Client: The target is a BolA family transcriptional regulator from a Marinimicrobia bacterium: MLDQIEKQIRANLDVSHFEIRDDSEMHSGHSGNSSGGGHFTALIVSADFHGLPLLKRHRLVYHALGDLMGGSIHAFSMKTLTPDEIDSD

The starting nanobody is: QVQLVETGGGLVQPGGSLRLSCTASGFDIKGYDLRWVRQAPGKGLEWLSGIDVFSRWITYADSVKGRFTISRDNAKNTLYLQMNSLQPDDTAVYFCAAEGVMMYTPDGIYYRPNYWGQGTQVTVSS

Predicted starting complex, target first:
């Protein structure tokens, strides 16, 4: 599942760094109410985010997830950075 | 009940060291960016250090770089600040904070609240 999410994001965005984690156990008290999807947390570094405010960056990722969102993904938490943002301390 | 609790503060002589702990209850720090902030007497809040949700990016304010070390232990639900070479200017109340990473569902955005600790006093004096 994690590999499929990465593959789908990289197919739609120019990703220089990608990390993802399955956090479904973090939602175990709430996942009893979910419709069977998982919760994932990702960190995505892409030059495609340059010049975009945070919600627009997240919209690009949300659209890239496509059919996975609502299917295998019940919740998706993300950090979206440009390469320049990770090079500044 | 959700809370962050700082411990490990106290009185220390100049040049000394302290290790602060920040333990969360009621939520998992695993899904959060974490940071340390301090407030000296009569001053505003000063951001000190941050560690992201993956422990991939660790940042420090120039005033503490090389002396302070942030770390997290998700299994213990605890954030740490190792403070070395303490000086009187480091005297402050130290707070930890957790900033929830924005979460998306098929129905929209779910924003997790930010949490703050109550603070622990650090006093550096001879």
């Amino acid at each position: 599942m994690l590999d499929q999410i990465e593959k789908q994001i990289r197919a739609n965005l120019d990703v220089s760094h990608f990390e993802i984690r399955d956090d479904s156990e973090m939602h175990s008290g709430h996942s009893g109410n979910s419709s069977g999807g998982g919760h994932f947390t990702a960190l995505i570094v892409s030059a495609d985010f340059h010049g975009l405010p945070l919600l627009k960056r997240h919209r690009l990722v949300y659209h890239a997830l496509g059919d996975l969102m609502g299917g295998s993904i019940h919740a998706f938490s993300m950090k979206t950075l440009t390469p320049d943002e990770i090079d500044s301390d | 009940q959700v809370q962050l609790v700082e411990t490990g503060g106290g009185l220390v002589q100049p040049g000394g060291s302290l290790r602060l702990s920040c333990t969360a209850s009621g939520f998992d720090i695993k899904g959060y960016d974490l940071r340390w902030v301090r407030q000296a007497p009569g001053k505003g809040l000063e951001w000190l250090s941050g560690i992201d949700v993956f422990s991939r990016w660790i940042t420090y304010a120039d005033s503490v770089k090389g002396r302070f070390t942030i770390s997290r232990d998700n299994a213990k639900n605890t954030l740490y600040l190792q403070m070395n070479s303490l000086q009187p200017d480091d005297t402050a109340v130290y707070f930890c904070a957790a900033e929830g990473v924005m979460m998306y569902t098929p129905d929209g955005i779910y924003y997790r609240p930010n949490y703050w600790g109550q603070g622990t006093q650090v006093t550096v004096s001879s």

Consultant: Every structure and binding effect here is computed, not measured.

Client: Numbering each chain sequentially, would p.Met103Ile, in CDR3, make the binder better?

Consultant: Probably, yes, and it becomes the parent, the design that further mutations build on. Met103 lies against target His39 and Ala75, while isoleucine keeps only Ala75. Elsewhere, binder Asp28 gains a hydrogen bond to the target's His27 backbone and binder Tyr104 settles against target Phe76, though some other packing is lost. The branched side chain may help shape the loop.

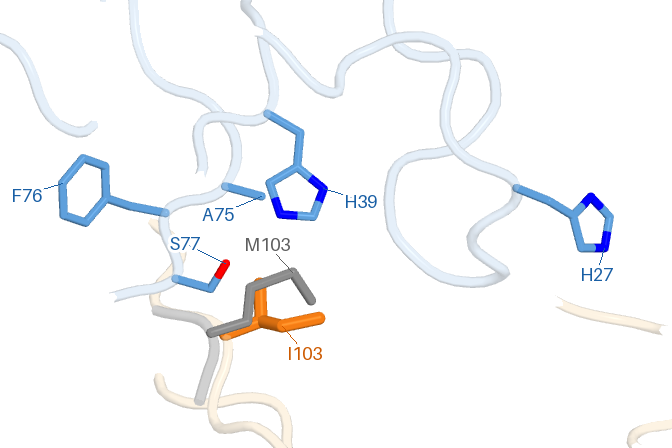
Binder p.Met103Ile, with the old side chain gray, the new one orange, and target residues including His39 and Ala75 blue. In every panel, a dashed line is a polar contact in that particular model; the description keeps to bonds found in a majority of the models.

Client: Would a variant with p.Trp57Thr, p.Tyr104Met and p.Thr105Asp be predicted to bind more weakly than the parent, or more strongly?

Consultant: Much more weakly, by prediction. In the parent, CDR2's Trp57 touches target His17, Leu43 and Ile86, while CDR3's Tyr104 and Thr105 meet target His58 and Ala75, respectively. The variant has no reliable placement, and no single mutation can be blamed.

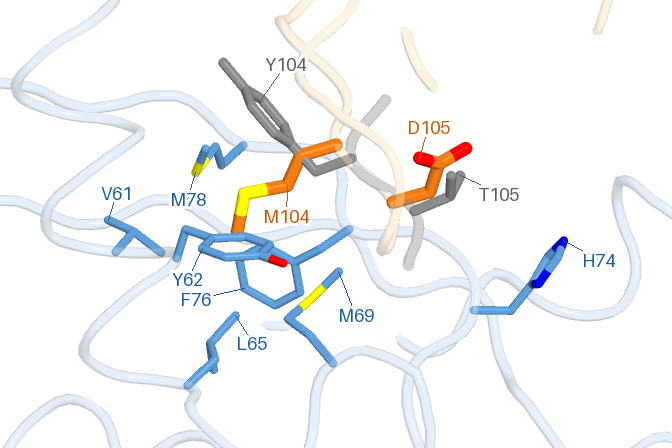
Binder p.Tyr104Met and p.Thr105Asp with target Tyr62, His74 and Phe76.

Client: Is p.Tyr104Val alone likely to gain or lose affinity?

Consultant: Likely to lose it. The tyrosine hydrogen-bonds to target His58 and nestles among Tyr62, Phe76 and Met78, where helix meets strand. Valine is presumably too short to fill that space, though its position is uncertain.

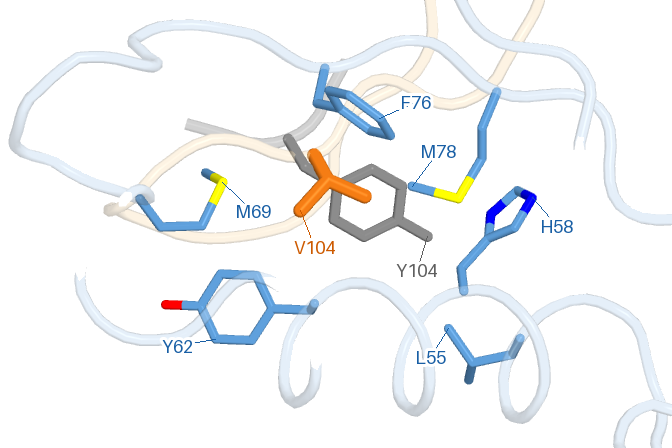
Binder p.Tyr104Val with target His58, Tyr62 and Met78.

Client: Where does a variant with p.Asp33Pro, p.Phe54Tyr and p.Arg112Met land relative to the parent?

Consultant: Far below it, by prediction. The parent's Asp33, in CDR1, forms a salt bridge with target Lys79, which proline cannot do. Its Phe54, in CDR2, covers the target strands around Glu19 and Leu43, and its Arg112, in CDR3, grazes target Met26. With no dependable structure, the cause stays open.

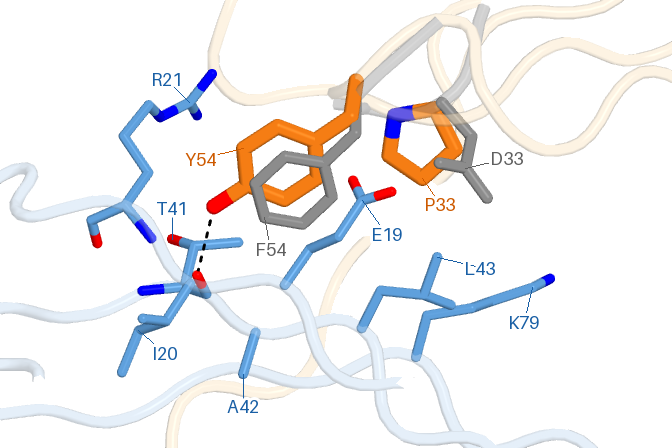
Binder p.Phe54Tyr and p.Asp33Pro with target Glu19, Leu43 and Lys79.

Client: With p.Phe54Met, p.Ile103Val and p.Tyr104Lys, is the binder predicted to hold on as well as before?

Consultant: No, it is expected to hold far less well. Two aromatic rings go, and the side chain beside target Ala75 shrinks. Lysine may suit the tyrosine's largely nonpolar surroundings poorly, but the modelled complex is too uncertain to tell.

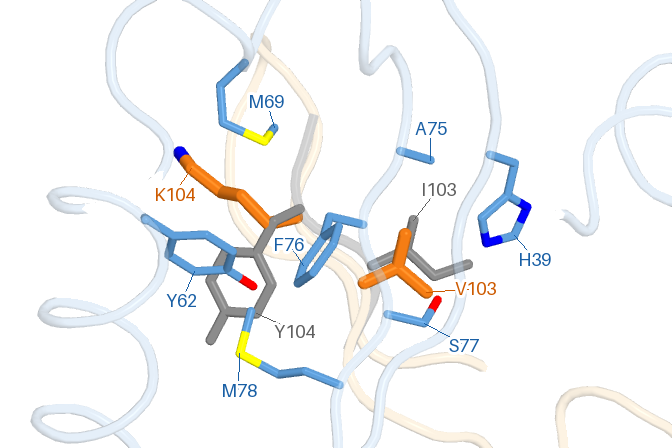
Binder p.Tyr104Lys and p.Ile103Val with target Tyr62, Ala75 and Phe76.

Client: Does p.Phe54Leu undermine what the parent does well?

Consultant: Yes, severely, in the prediction. Phenylalanine spans target Glu19 through Arg21 and Thr41 through Leu43. The leucine variant finds no clear binding position, suggesting that the broad ring matters with this parent's neighboring side chains.

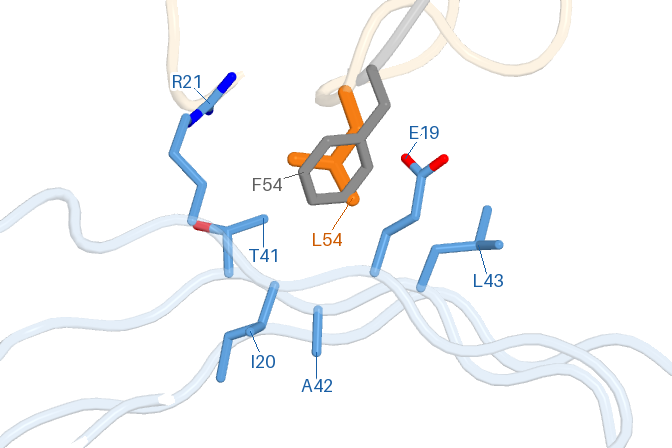
Binder p.Phe54Leu with target Glu19, Arg21 and Leu43.

Client: Would p.Arg112Gly make the binder better?

Consultant: Probably not; it looks worse, with no trustworthy placement. Arginine only brushes target Met26, so its contacts don't explain the loss. Glycine might loosen CDR3.

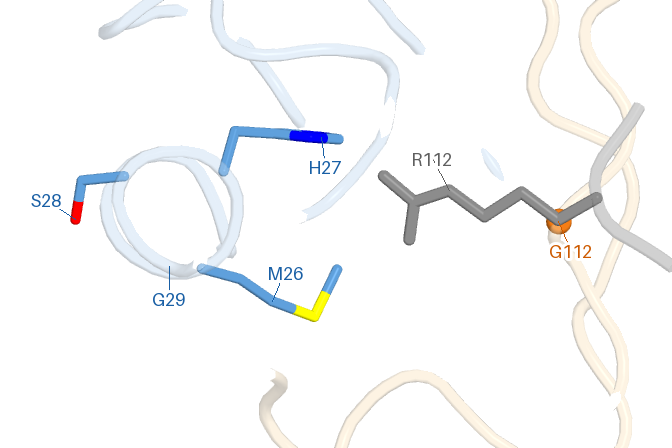
Binder p.Arg112Gly with target Met26 and His27.

Client: Would p.Lys30Gln, p.Asp52Val and p.Tyr104Phe make the predicted binding weaker or stronger?

Consultant: Far weaker, most likely. This step removes the CDR1 charge paired with target Asp23, the CDR2 acid beside target Lys79, and the tyrosine's hydroxyl. Any of these could matter, and the new contacts are unresolved.

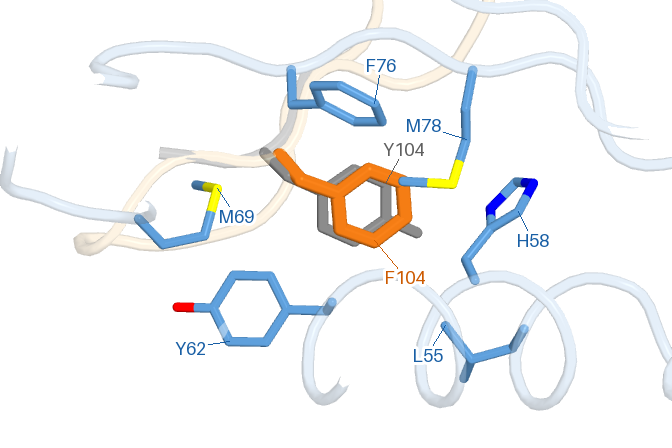
Binder p.Tyr104Phe with target His58, Tyr62 and Phe76.

Client: Is p.Trp57Val likely to gain or lose affinity?

Consultant: Likely to gain, so it becomes the parent. Tryptophan rests on target His17, Leu43 and Ile86, whereas valine merely skims Leu81 and Ile86. Binder Arg56 now reaches target Leu43, so the smaller residue may give its neighbor room.

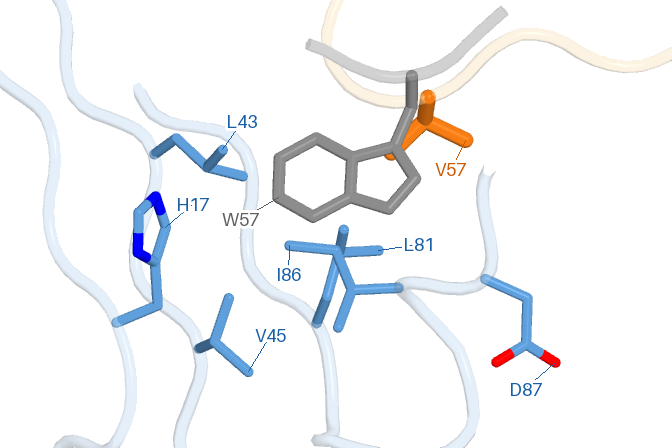
Binder p.Trp57Val with target His17, Leu43, Leu81 and Ile86.

Client: Where do p.Phe54Thr, p.Tyr104Arg and p.Pro106Asp together land?

Consultant: Far below the parent, as computed. Both rings are lost, and an acid replaces the CDR3 proline lying against target Met69, Gly70 and His74. Charges may be unwelcome at these packing sites, though no convincing arrangement emerges to show it.

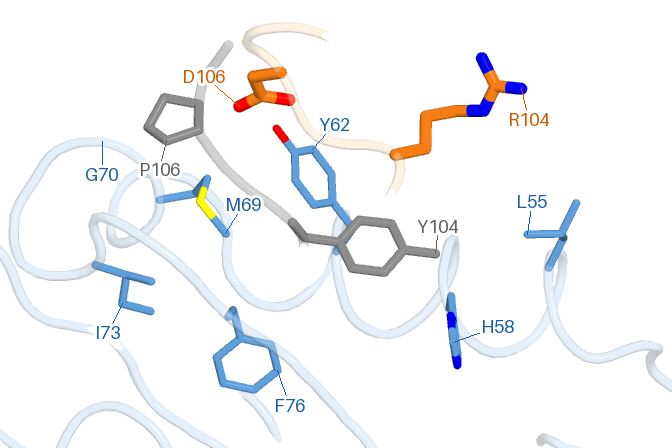
Binder p.Tyr104Arg and p.Pro106Asp, laid onto the parent's pose, with target His58, Tyr62, Met69 and Gly70.

Client: With p.Lys30Tyr, p.Arg56His and p.Tyr104Trp, is the binder still expected to hold on as well?

Consultant: No, it is predicted to hold less well. Binder positions 30 and 56 lose their salt bridges to target Asp23 and Glu19, and their new side chains hydrogen-bond to target Arg21 and Glu19. Tryptophan keeps the tyrosine's hydrogen bonds and reaches target Leu55, which binder Met102 stops touching. Lost charge pairing or added bulk could be responsible.

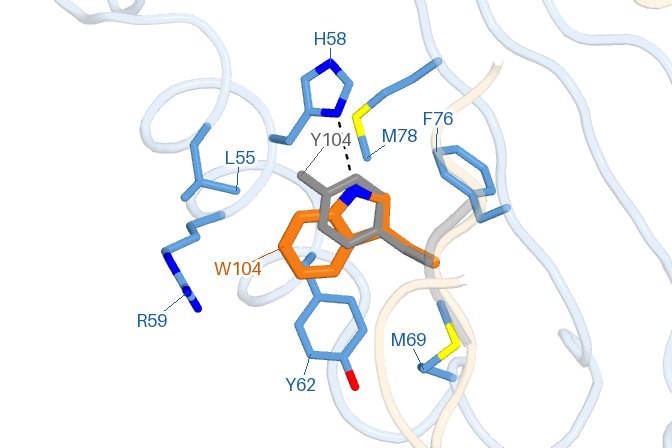
Binder p.Tyr104Trp with target Leu55, His58 and Tyr62.

Client: Do p.Gly31Leu, p.Val53Asp and p.Thr105Tyr undermine the parent?

Consultant: Yes, they are predicted to. Leucine in CDR1 meets target Asp23 and Met26, aspartate in CDR2 pairs with target Arg21 and Lys79, and tyrosine reaches target His30 and His74. However, the backbone hydrogen bonds from binder positions 53 and 105 disappear, and binder Phe54 loses target Ile20 and Arg21. The additions may come at the expense of the existing fit.

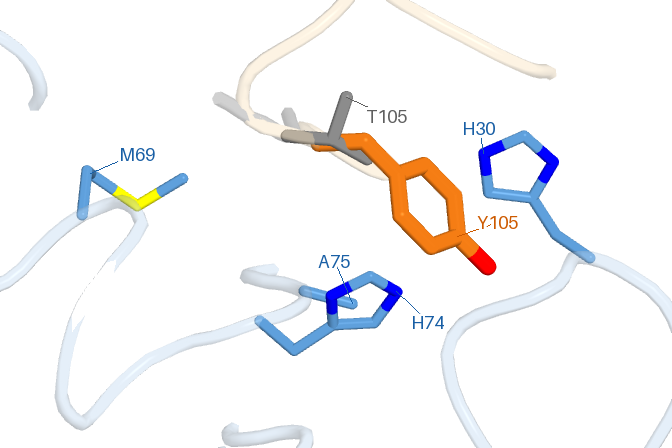
Binder p.Thr105Tyr with target His30, His74 and Ala75.

Client: Would p.Arg56Val make the binder better?

Consultant: Probably not; it looks unchanged, and the parent stays. Valine retains the packing against target Glu19 and Leu43 but gives up the Glu19 salt bridge and the hydrogen bond to His17. Binder Lys30 also loses its salt bridge. Packing may be the main job of position 56.

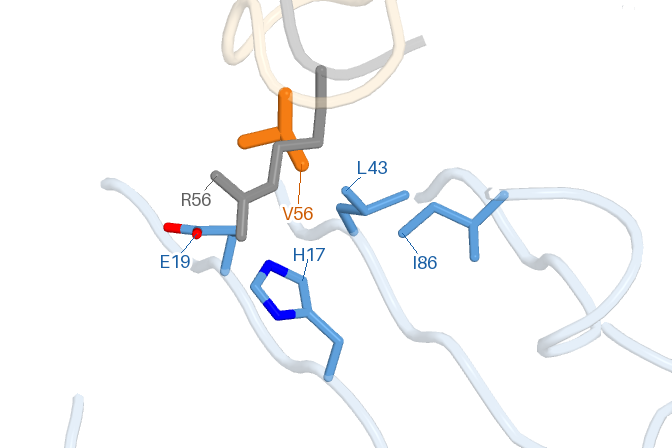
Binder p.Arg56Val with target His17, Glu19 and Leu43.

Client: With p.Tyr104Met alone, would the variant be predicted to bind more weakly or more strongly?

Consultant: More weakly, as modelled. Methionine keeps the backbone pairing with target Phe76 and reaches Val61 and Met69, but leaves His58. Binder Met102 picks up target His58 and Met78, apparently without making up the difference. Nonpolar filling alone seems insufficient here.

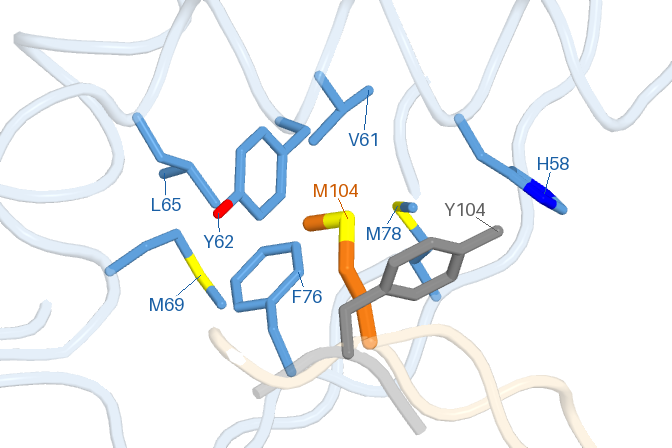
Binder p.Tyr104Met with target His58, Val61, Met69 and Phe76.

Client: Is a variant combining p.Phe54Leu, p.Arg56Val and p.Val57Trp likely to gain or lose affinity?

Consultant: Likely to gain, and all three carry forward. Leucine keeps the phenylalanine's partners except target Ile20, while Val56 drops the arginine's polar bonds but stays against target Glu19 and Leu43. The restored tryptophan presses on target Leu81 and Ile86, which valine only skims, and hydrogen-bonds to the Glu85 backbone. Separately, in their earlier settings, none of these residues looks preferable, so the neighbors probably depend on one another.

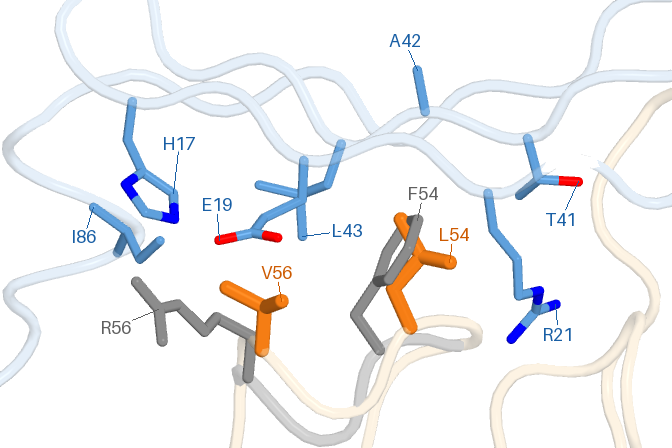
Binder p.Phe54Leu and p.Arg56Val with target Glu19, Arg21 and Leu43.

Client: Where does p.Tyr104Phe alone land relative to this parent?

Consultant: Far below it, by prediction. The ring still touches target His58 and Met78, and the backbone still pairs with target Phe76, but the His58 hydrogen bond and Tyr62 packing vanish. Since only a hydroxyl is removed, that group probably anchors the ring.

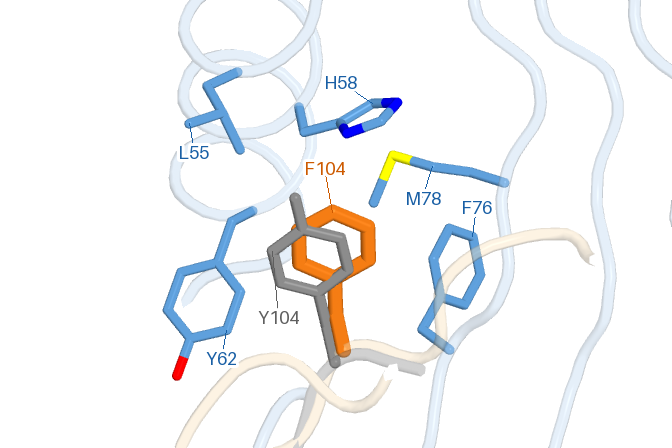
Binder p.Tyr104Phe with target His58, Tyr62, Phe76 and Met78.

Client: Which design ranks highest overall?

Consultant: The one carrying p.Phe54Leu, p.Arg56Val and p.Met103Ile, with Trp57 as at the start. It is predicted to be far better than the starting nanobody, with moderate confidence in its interface: QVQLVETGGGLVQPGGSLRLSCTASGFDIKGYDLRWVRQAPGKGLEWLSGIDVLSVWITYADSVKGRFTISRDNAKNTLYLQMNSLQPDDTAVYFCAAEGVMIYTPDGIYYRPNYWGQGTQVTVSS

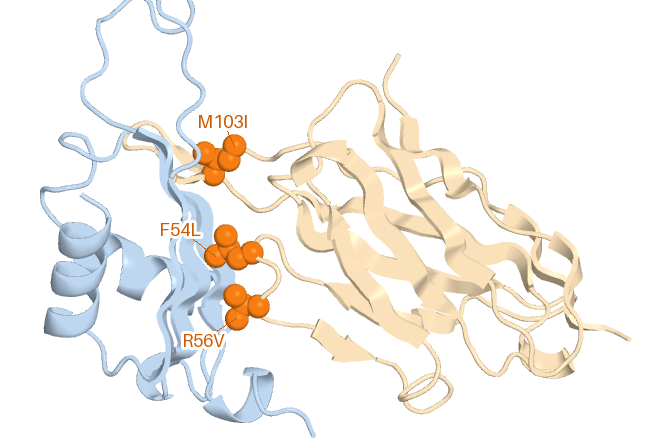
The final complex, with the target pale blue, the binder pale orange, and side chains that differ from the start as orange spheres.

Client: What does this target want from a binder?

Consultant: Most clearly, the predictions favor tyrosine at binder position 104, hydrogen-bonded to target His58, packed against Tyr62 and Met78, and paired by its backbone with Phe76. Beside it, isoleucine is preferred to methionine at 103, while binder Thr105 and Pro106 cover target Ala75 and the Met69 loop.

On the target strands around Glu19 and Leu43, they favor nonpolar CDR2 side chains chosen as a set: Leu54, Val56 and Trp57. The best design also retains binder Lys30 and Asp33 opposite target Asp23 and Lys79, and Val53's backbone bond to target Arg21, although no step isolates these.

The predictions argue against replacing binder Tyr104, even with phenylalanine, putting glycine at 112, or shrinking position 54 without regard to its neighbors.